# Fitting a minibinder to a bacterial lipocalin-like protein

How does a small helical protein grip a surface where charges, nonpolar side chains and exposed backbone lie side by side? This site on a bacterial lipocalin-like domain-containing protein offers all three, spread over strands and loops. Covering nonpolar groups is generally favorable, but a polar group that loses its water needs a new partner.

Target sequence: MENIVGTWALIKTKAVDANGTPTKTAPFGGTDFIGRVVFTKEGRMSAAITDARGKIPEEESREYSCYAGAYTLKDSTLITKVDACSDPARMGTEQVRTVSFEDGIMVLQPPLRSYGNKPAELRTLWWKKISDI

Starting binder, 91 residues: SEERKRRLEELKERLKPLLKKVGYAGAPESELDKFAGDAAANILMFERLKGVPPDEAVEILIEQAKKGSNLYSAYEMLWGELFERYGLKSQ

Computed backbone of the complex, before any changes:
């Protein structure tokens, strides 16, 4: 398992439904996203991810997620105890992401979940390390 | 498709009373419905992709729900445990 400590930039998002069929739109605006996640040696993480399109269609709202907390990583299971978040309902919860690596690219996968009123989707996010610290 | 929809609804409705029994009787019904739905979808996905019997995954969910302080964390831990045991890797 490669070392997750460092600062990572989001380079790709994808989602499939429960049957494995790609969703019509990828998370966070598809190709126009910005994301940063930091994992420290002391066991803290912070993430900020946003749909970075200059204009969001009137019928949509800008998708974003900012959260931070104490993390542990055991095997491929990343658990974060959330203590700061853009969504108050996530405060004090434990988040689980699966972790894998593809040629040095960190791949994080949250659970199959419905976001808003949409059908459940399985999201995958690819991160490239931009700093060892 | 009708069979998948039926199985999903049946599992969701089975999960709600089980979650209430292990500490979530006070949770809003809309919250229970949402998390039971996500859990049911996850369980059926692992059955389809990895052959995991739904009853086994239900037992795992209930184990995690007994340990957790909220529904969100219980569901997140189900995901982690299923992946750890059965590995839902894309490669």

All structures here are computed, as is every verdict on whether a mutation strengthens, weakens or maintains binding; nothing is measured.

In the starting model, binder helix 4 lies across the target's strands and the loop running from Pro110 to Ser114, which binder helix 2 also reaches. Mutations are always in the binder. Each variant is built on and compared with the current lead, the best design so far, which is initially the starting binder.

## 1. Position 72

Changing tyrosine 72 to glutamate leaves performance in silico about the same, so the lead stands. Tyr72 rests against target Arg90, Thr93, Gln95 and Arg113. Glu72 still touches Thr93, hydrogen-bonds to Gln95 and forms a salt bridge with Arg113, apparently trading aromatic packing for polar interactions of similar worth.

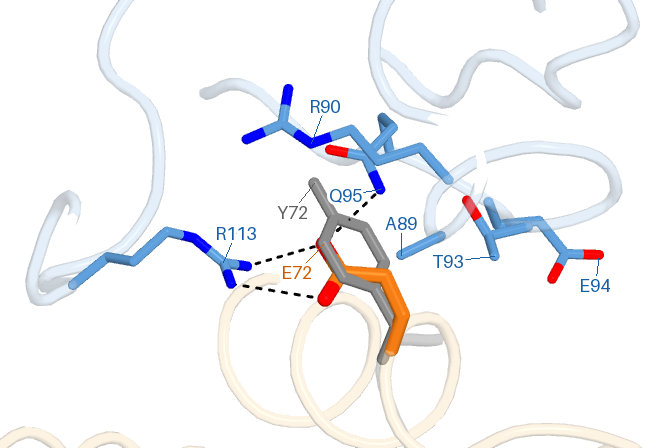
Tyrosine 72 to glutamate, with the old side chain gray, the new one orange, and target residues including Arg90, Gln95 and Arg113 blue. In every panel, a dashed line is a polar contact in that particular model; only those that persist from model to model count as bonds in the text.

## 2. Positions 38 and 77

With aspartate 38 to glutamate and methionine 77 to arginine, the variant severely underperforms in silico. In the lead, Asp38 hydrogen-bonds to target Ser114, while Met77 covers target Ile79, Glu94 and Val96. The variant has no reliable predicted placement, so explanations are tentative: the longer acid may overshoot, or arginine may bring charge onto a partly nonpolar patch.

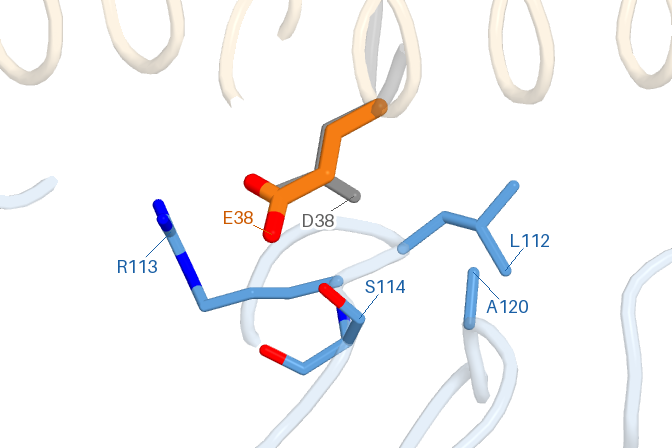
Aspartate 38 to glutamate, overlaid on the lead's pose near target Arg113 and Ser114.

## 3. Positions 38 and 76

Pairing aspartate 38 to threonine with glutamate 76 to tyrosine underperforms by a wide margin in silico. The lead's Glu76 hydrogen-bonds to the backbone of target Val96 and forms salt bridges with target Arg97 and Arg113. Neutral tyrosine cannot replace that charge pairing, but the complex is uncertain and either mutation could be responsible.

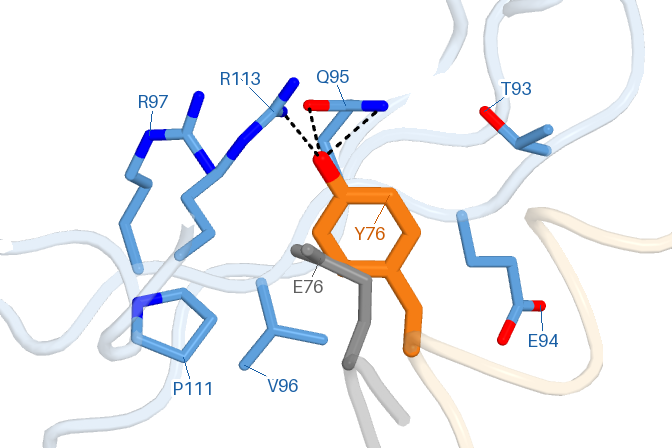
Glutamate 76 to tyrosine among target Val96, Arg97, Pro111 and Arg113.

## 4. Positions 38 and 91

Aspartate 38 to histidine plus glutamine 91 to lysine greatly underperforms in silico. No dependable docked arrangement emerges. Since the binder's terminal Gln91 has no stable target contact, disturbing the bonds from Asp38 to target Ser114 is the likelier cause.

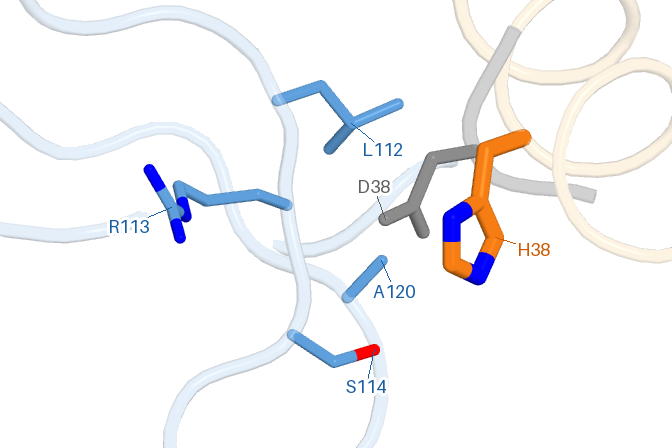
Aspartate 38 to histidine beside target Leu112, Arg113 and Ser114.

## 5. Positions 4 and 72

Arginine 4 to glutamate, together with tyrosine 72 to glutamate, matches the lead in silico and is not retained. Glu4 hydrogen-bonds to target Asn19, which Arg4 only grazes, and Glu72 repeats its contacts from variant 1. A new surface hydrogen bond may earn little because it replaces one to water.

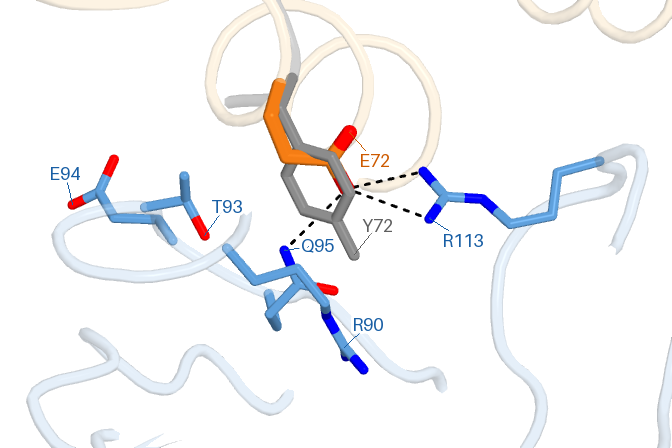
Tyrosine 72 to glutamate near target Thr93, Gln95 and Arg113.

## 6. Positions 73 and 76

Mutating serine 73 to asparagine and glutamate 76 to lysine makes the binder underperform sharply in silico. The lead's Ser73 hydrogen-bonds to the backbone of target Glu94. The variant's contacts cannot be trusted, but a positive charge where Glu76 meets target arginines is plausibly repulsive.

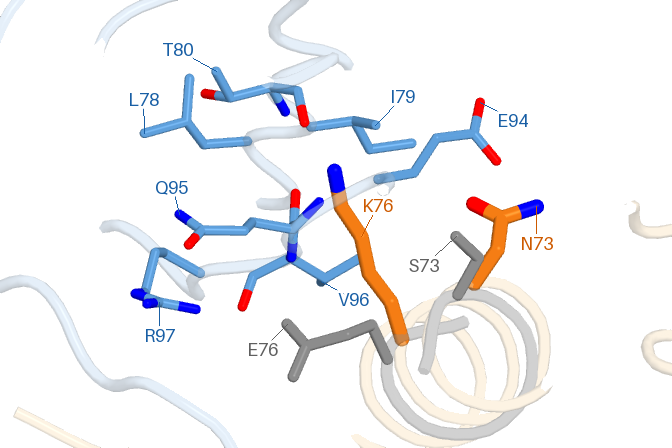
Serine 73 to asparagine and glutamate 76 to lysine, overlaid on the lead's pose near target Glu94, Val96 and Arg97.

## 7. Positions 38 and 76

Aspartate 38 to glutamate with glutamate 76 to methionine heavily underperforms in silico. The binder's placement is unresolved. Methionine approximates glutamate's size without its charge, which suggests that filling the space is insufficient, although the change at position 38 could also explain the loss.

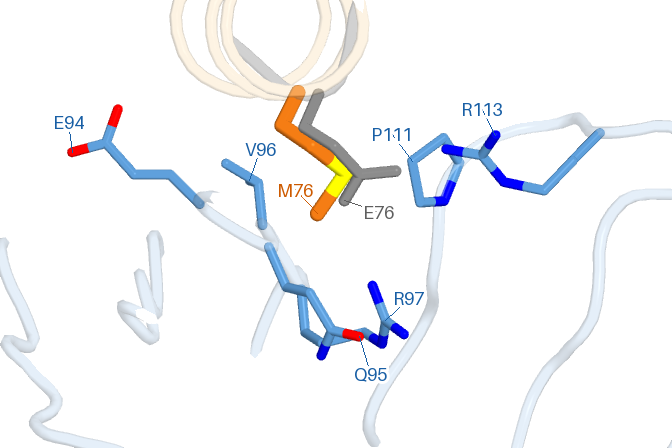
Glutamate 76 to methionine, superimposed on the lead's pose beside target Val96, Arg97 and Arg113.

## 8. Positions 38 and 72

The variant carrying aspartate 38 to histidine and tyrosine 72 to proline drastically underperforms in silico. It yields no convincing complex. Histidine may disrupt bonding to target Ser114, while proline removes the aromatic ring and may distort helix 4.

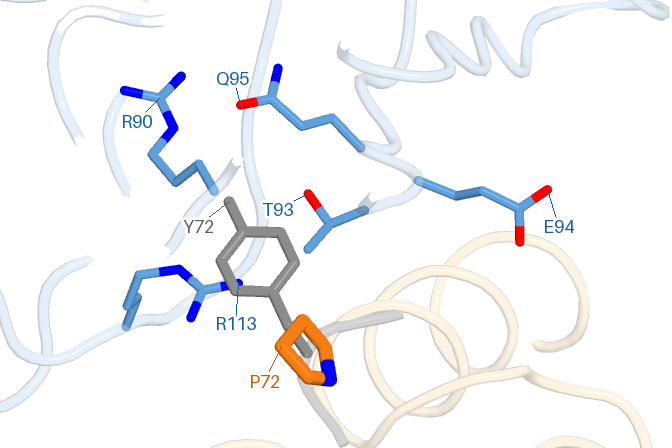
Tyrosine 72 to proline, set on the lead's pose near target Arg90, Thr93 and Arg113.

## 9. Positions 70 and 76

Asparagine 70 to aspartate combined with glutamate 76 to tyrosine falls far below the lead in silico. The model cannot place it with confidence. Binder Asn70 only brushes target Gly92 and Thr93, so suspicion falls mainly on losing the well-connected Glu76. The starting binder remains the current lead.

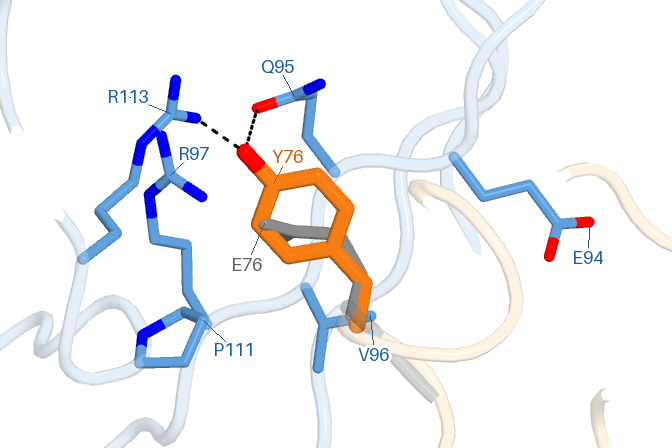
Glutamate 76 to tyrosine with target Gln95, Val96, Arg97 and Arg113.

## 10. Positions 77 and 91

Methionine 77 to phenylalanine and glutamine 91 to histidine together make little difference in silico, and neither is kept. Phe77 covers the same target residues as methionine, Ile79, Glu94 and Val96, suggesting that either nonpolar side chain serves. Position 91 still makes no lasting contact.

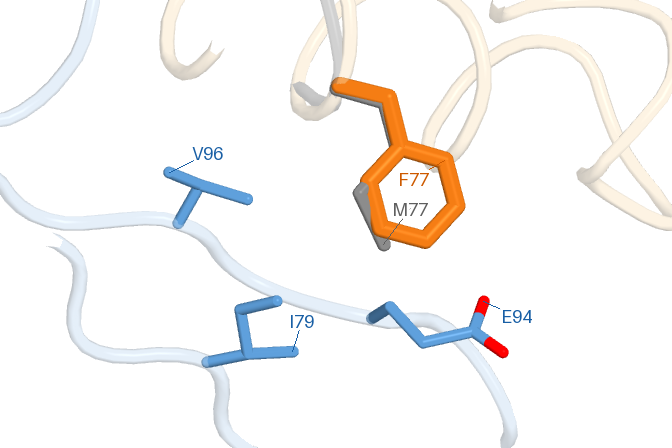
Methionine 77 to phenylalanine against target Ile79, Glu94 and Val96.

## 11. Position 80

Glycine 80 to alanine ties with the lead in silico and is set aside. The added methyl group settles against target Val96, which glycine scarcely reaches. Among other shifts, binder Glu84 loses its hydrogen bond to target Thr77, possibly offsetting the gain.

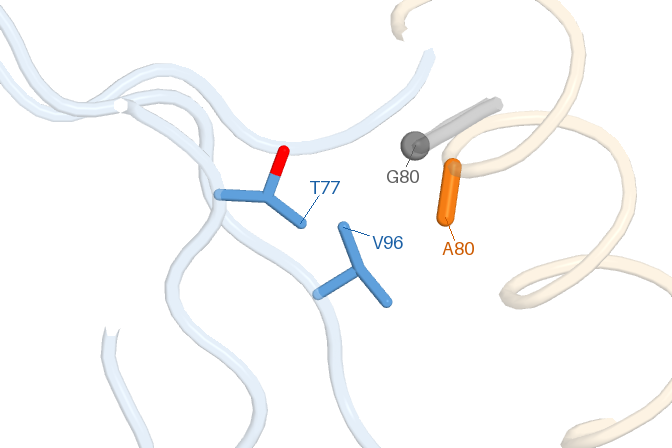
Glycine 80 to alanine beside target Thr77 and Val96.

## 12. Position 79

Switching tryptophan 79 to tyrosine performs comparably in silico, leaving the lead unchanged. The smaller ring gives up packing against target Val96 and Leu122, stays on target Thr98, Pro110 and Pro111, and hydrogen-bonds to target Gln109. Polar bonding seems to compensate for reduced nonpolar coverage.

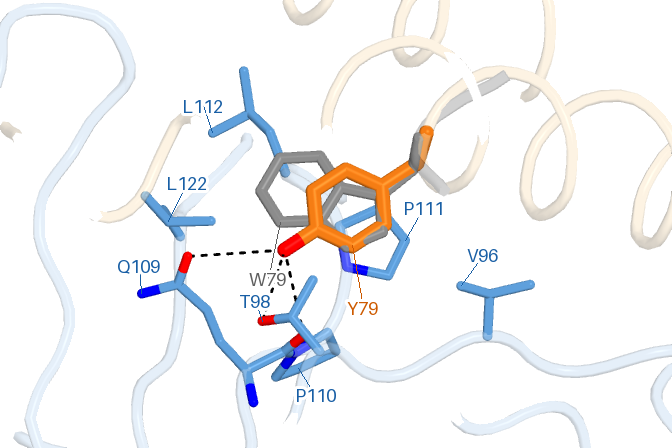
Tryptophan 79 to tyrosine among target Val96, Gln109, Pro111 and Leu122.

## 13. Positions 70 and 72

Asparagine 70 to histidine with tyrosine 72 to glutamate outperforms in silico and becomes the current lead. His70 lies against target Thr93, which asparagine hardly meets. Glu72 replaces tyrosine's packing with a hydrogen bond to target Gln95 and salt bridges to target Arg113 and, this time, Arg90. Because Glu72 alone is neutral in variant 1, the benefit probably comes from His70 or from the pairing.

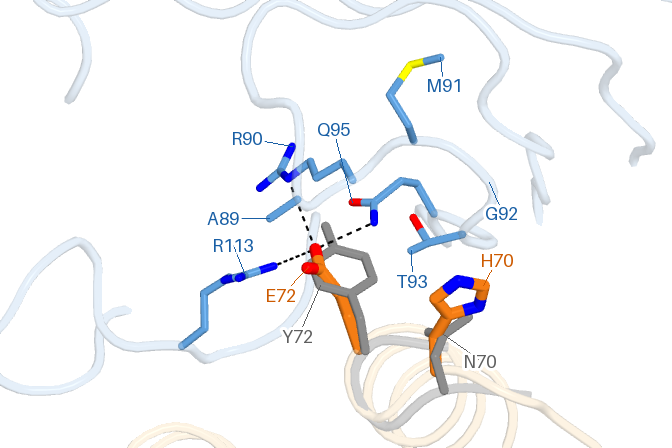
Asparagine 70 to histidine and tyrosine 72 to glutamate near target Arg90, Thr93, Gln95 and Arg113.

## 14. Positions 42 and 80

Adding asparagine 42 to alanine and glycine 80 to alanine gives a variant that far outperforms the lead in silico, and both carry forward. Ala80 again meets target Val96, while position 42 only skims target Leu112 before and after. Binder Trp79 gains contact with Leu112 and leaves target Thr98, Gln109 and Pro110.

These contacts do not explain so large a gain. Alanine favors helices more than glycine or asparagine does, so the fold may benefit. Ala80 alone is neutral on the earlier lead, which points to Ala42 or a combined effect.

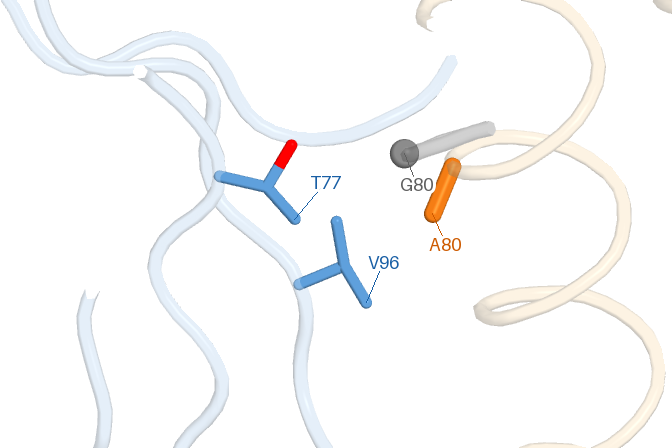
Glycine 80 to alanine with target Thr77 and Val96.

## 15. Positions 42 and 83

Alanine 42 to isoleucine plus phenylalanine 83 to tyrosine underperforms in silico and is dropped. Ile42 presses against target Leu112 as binder Trp79 loses that contact, so the bulkier residue may be displacing a useful neighbor. Tyr83 touches target Thr98 as phenylalanine does, though its hydroxyl could also carry a cost.

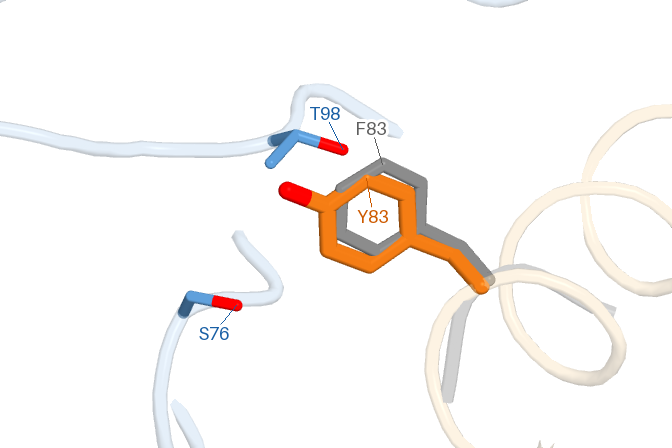
Phenylalanine 83 to tyrosine near target Ser76 and Thr98.

## 16. Position 83

On its own, phenylalanine 83 to valine outperforms in silico, giving a new lead. Valine barely reaches target Thr98, where the ring rested. Binder Met45 also loses contact with target Ala18, and binder Glu76 loses its salt bridge to target Arg97. The contacts leave the improvement unexplained; perhaps a large ring fits awkwardly here.

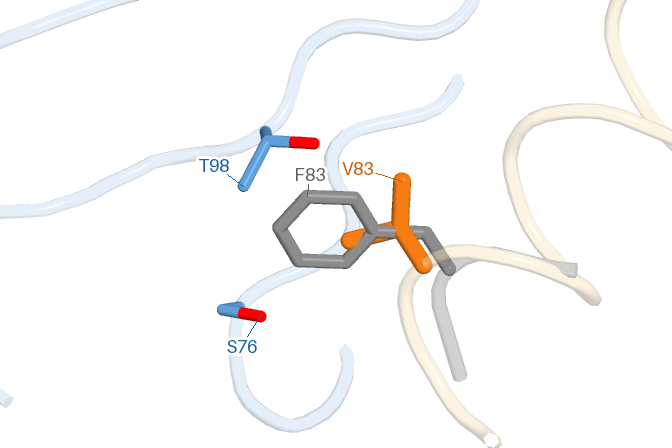
Phenylalanine 83 to valine near target Ser76 and Thr98.

## 17. Positions 35 and 84

Phenylalanine 35 to isoleucine with glutamate 84 to methionine runs level with the lead in silico and is not adopted. Phe35 only grazes target Arg113, and Glu84 sits near the like-charged target Asp75. Neither replacement makes a steady contact, and removing the apparent repulsion brings no evident benefit in this pairing.

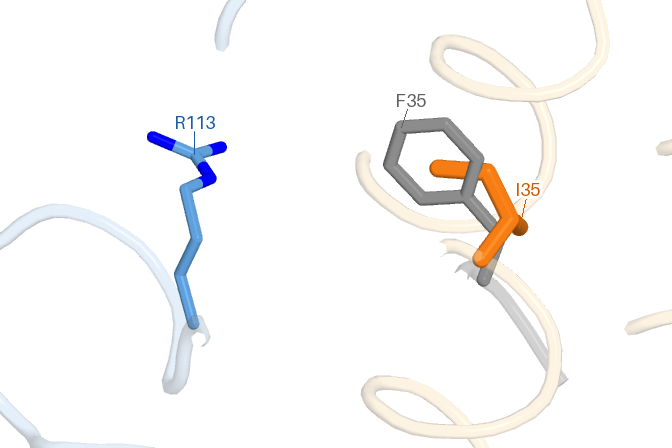
Phenylalanine 35 to isoleucine beside target Arg113.

## What this target wants from a binder

The best design is variant 16, which far outperforms the start in silico and has a confidently predicted interface. It differs from the start by Ala42, His70, Glu72, Ala80 and Val83.

Final sequence: SEERKRRLEELKERLKPLLKKVGYAGAPESELDKFAGDAAAAILMFERLKGVPPDEAVEILIEQAKKGSHLESAYEMLWAELVERYGLKSQ

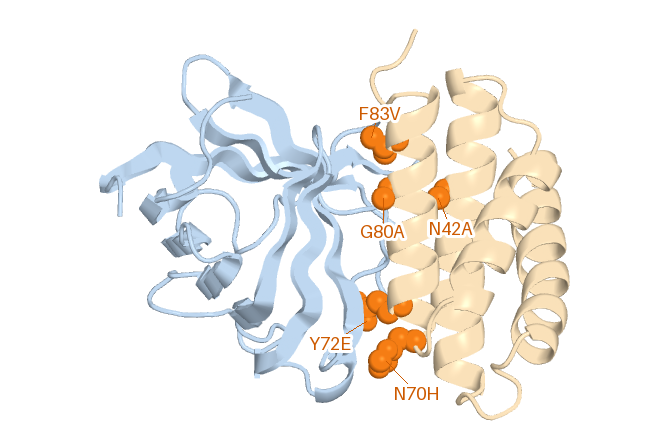
The final complex, with the target pale blue, the binder pale orange and side chains that differ from the start as orange spheres.

The predictions favor an interface carried by binder helix 4, with acids facing the target's arginines. Glu76 engages target Arg113 and the Val96 backbone, while Glu72 reaches target Arg90 and Arg113, with neighboring His70 on target Gly92 and Thr93. Binder Asp38, Ser73 and Tyr75 hydrogen-bond to the target backbone at Ser114, Glu94 and Leu112, respectively.

For nonpolar coverage, the models accept methionine or phenylalanine at binder position 77, over target Ile79 and Val96, and tryptophan or tyrosine at 79, against target Pro111. They prefer modest side chains nearby: alanines together at 42 and 80, and valine at 83.

The predictions argue against adding bulk at 42 and 83 together, and most strongly against replacing Asp38 or Glu76. Neither of those acids is mutated alone, but every variant lacking either one underperforms severely in silico.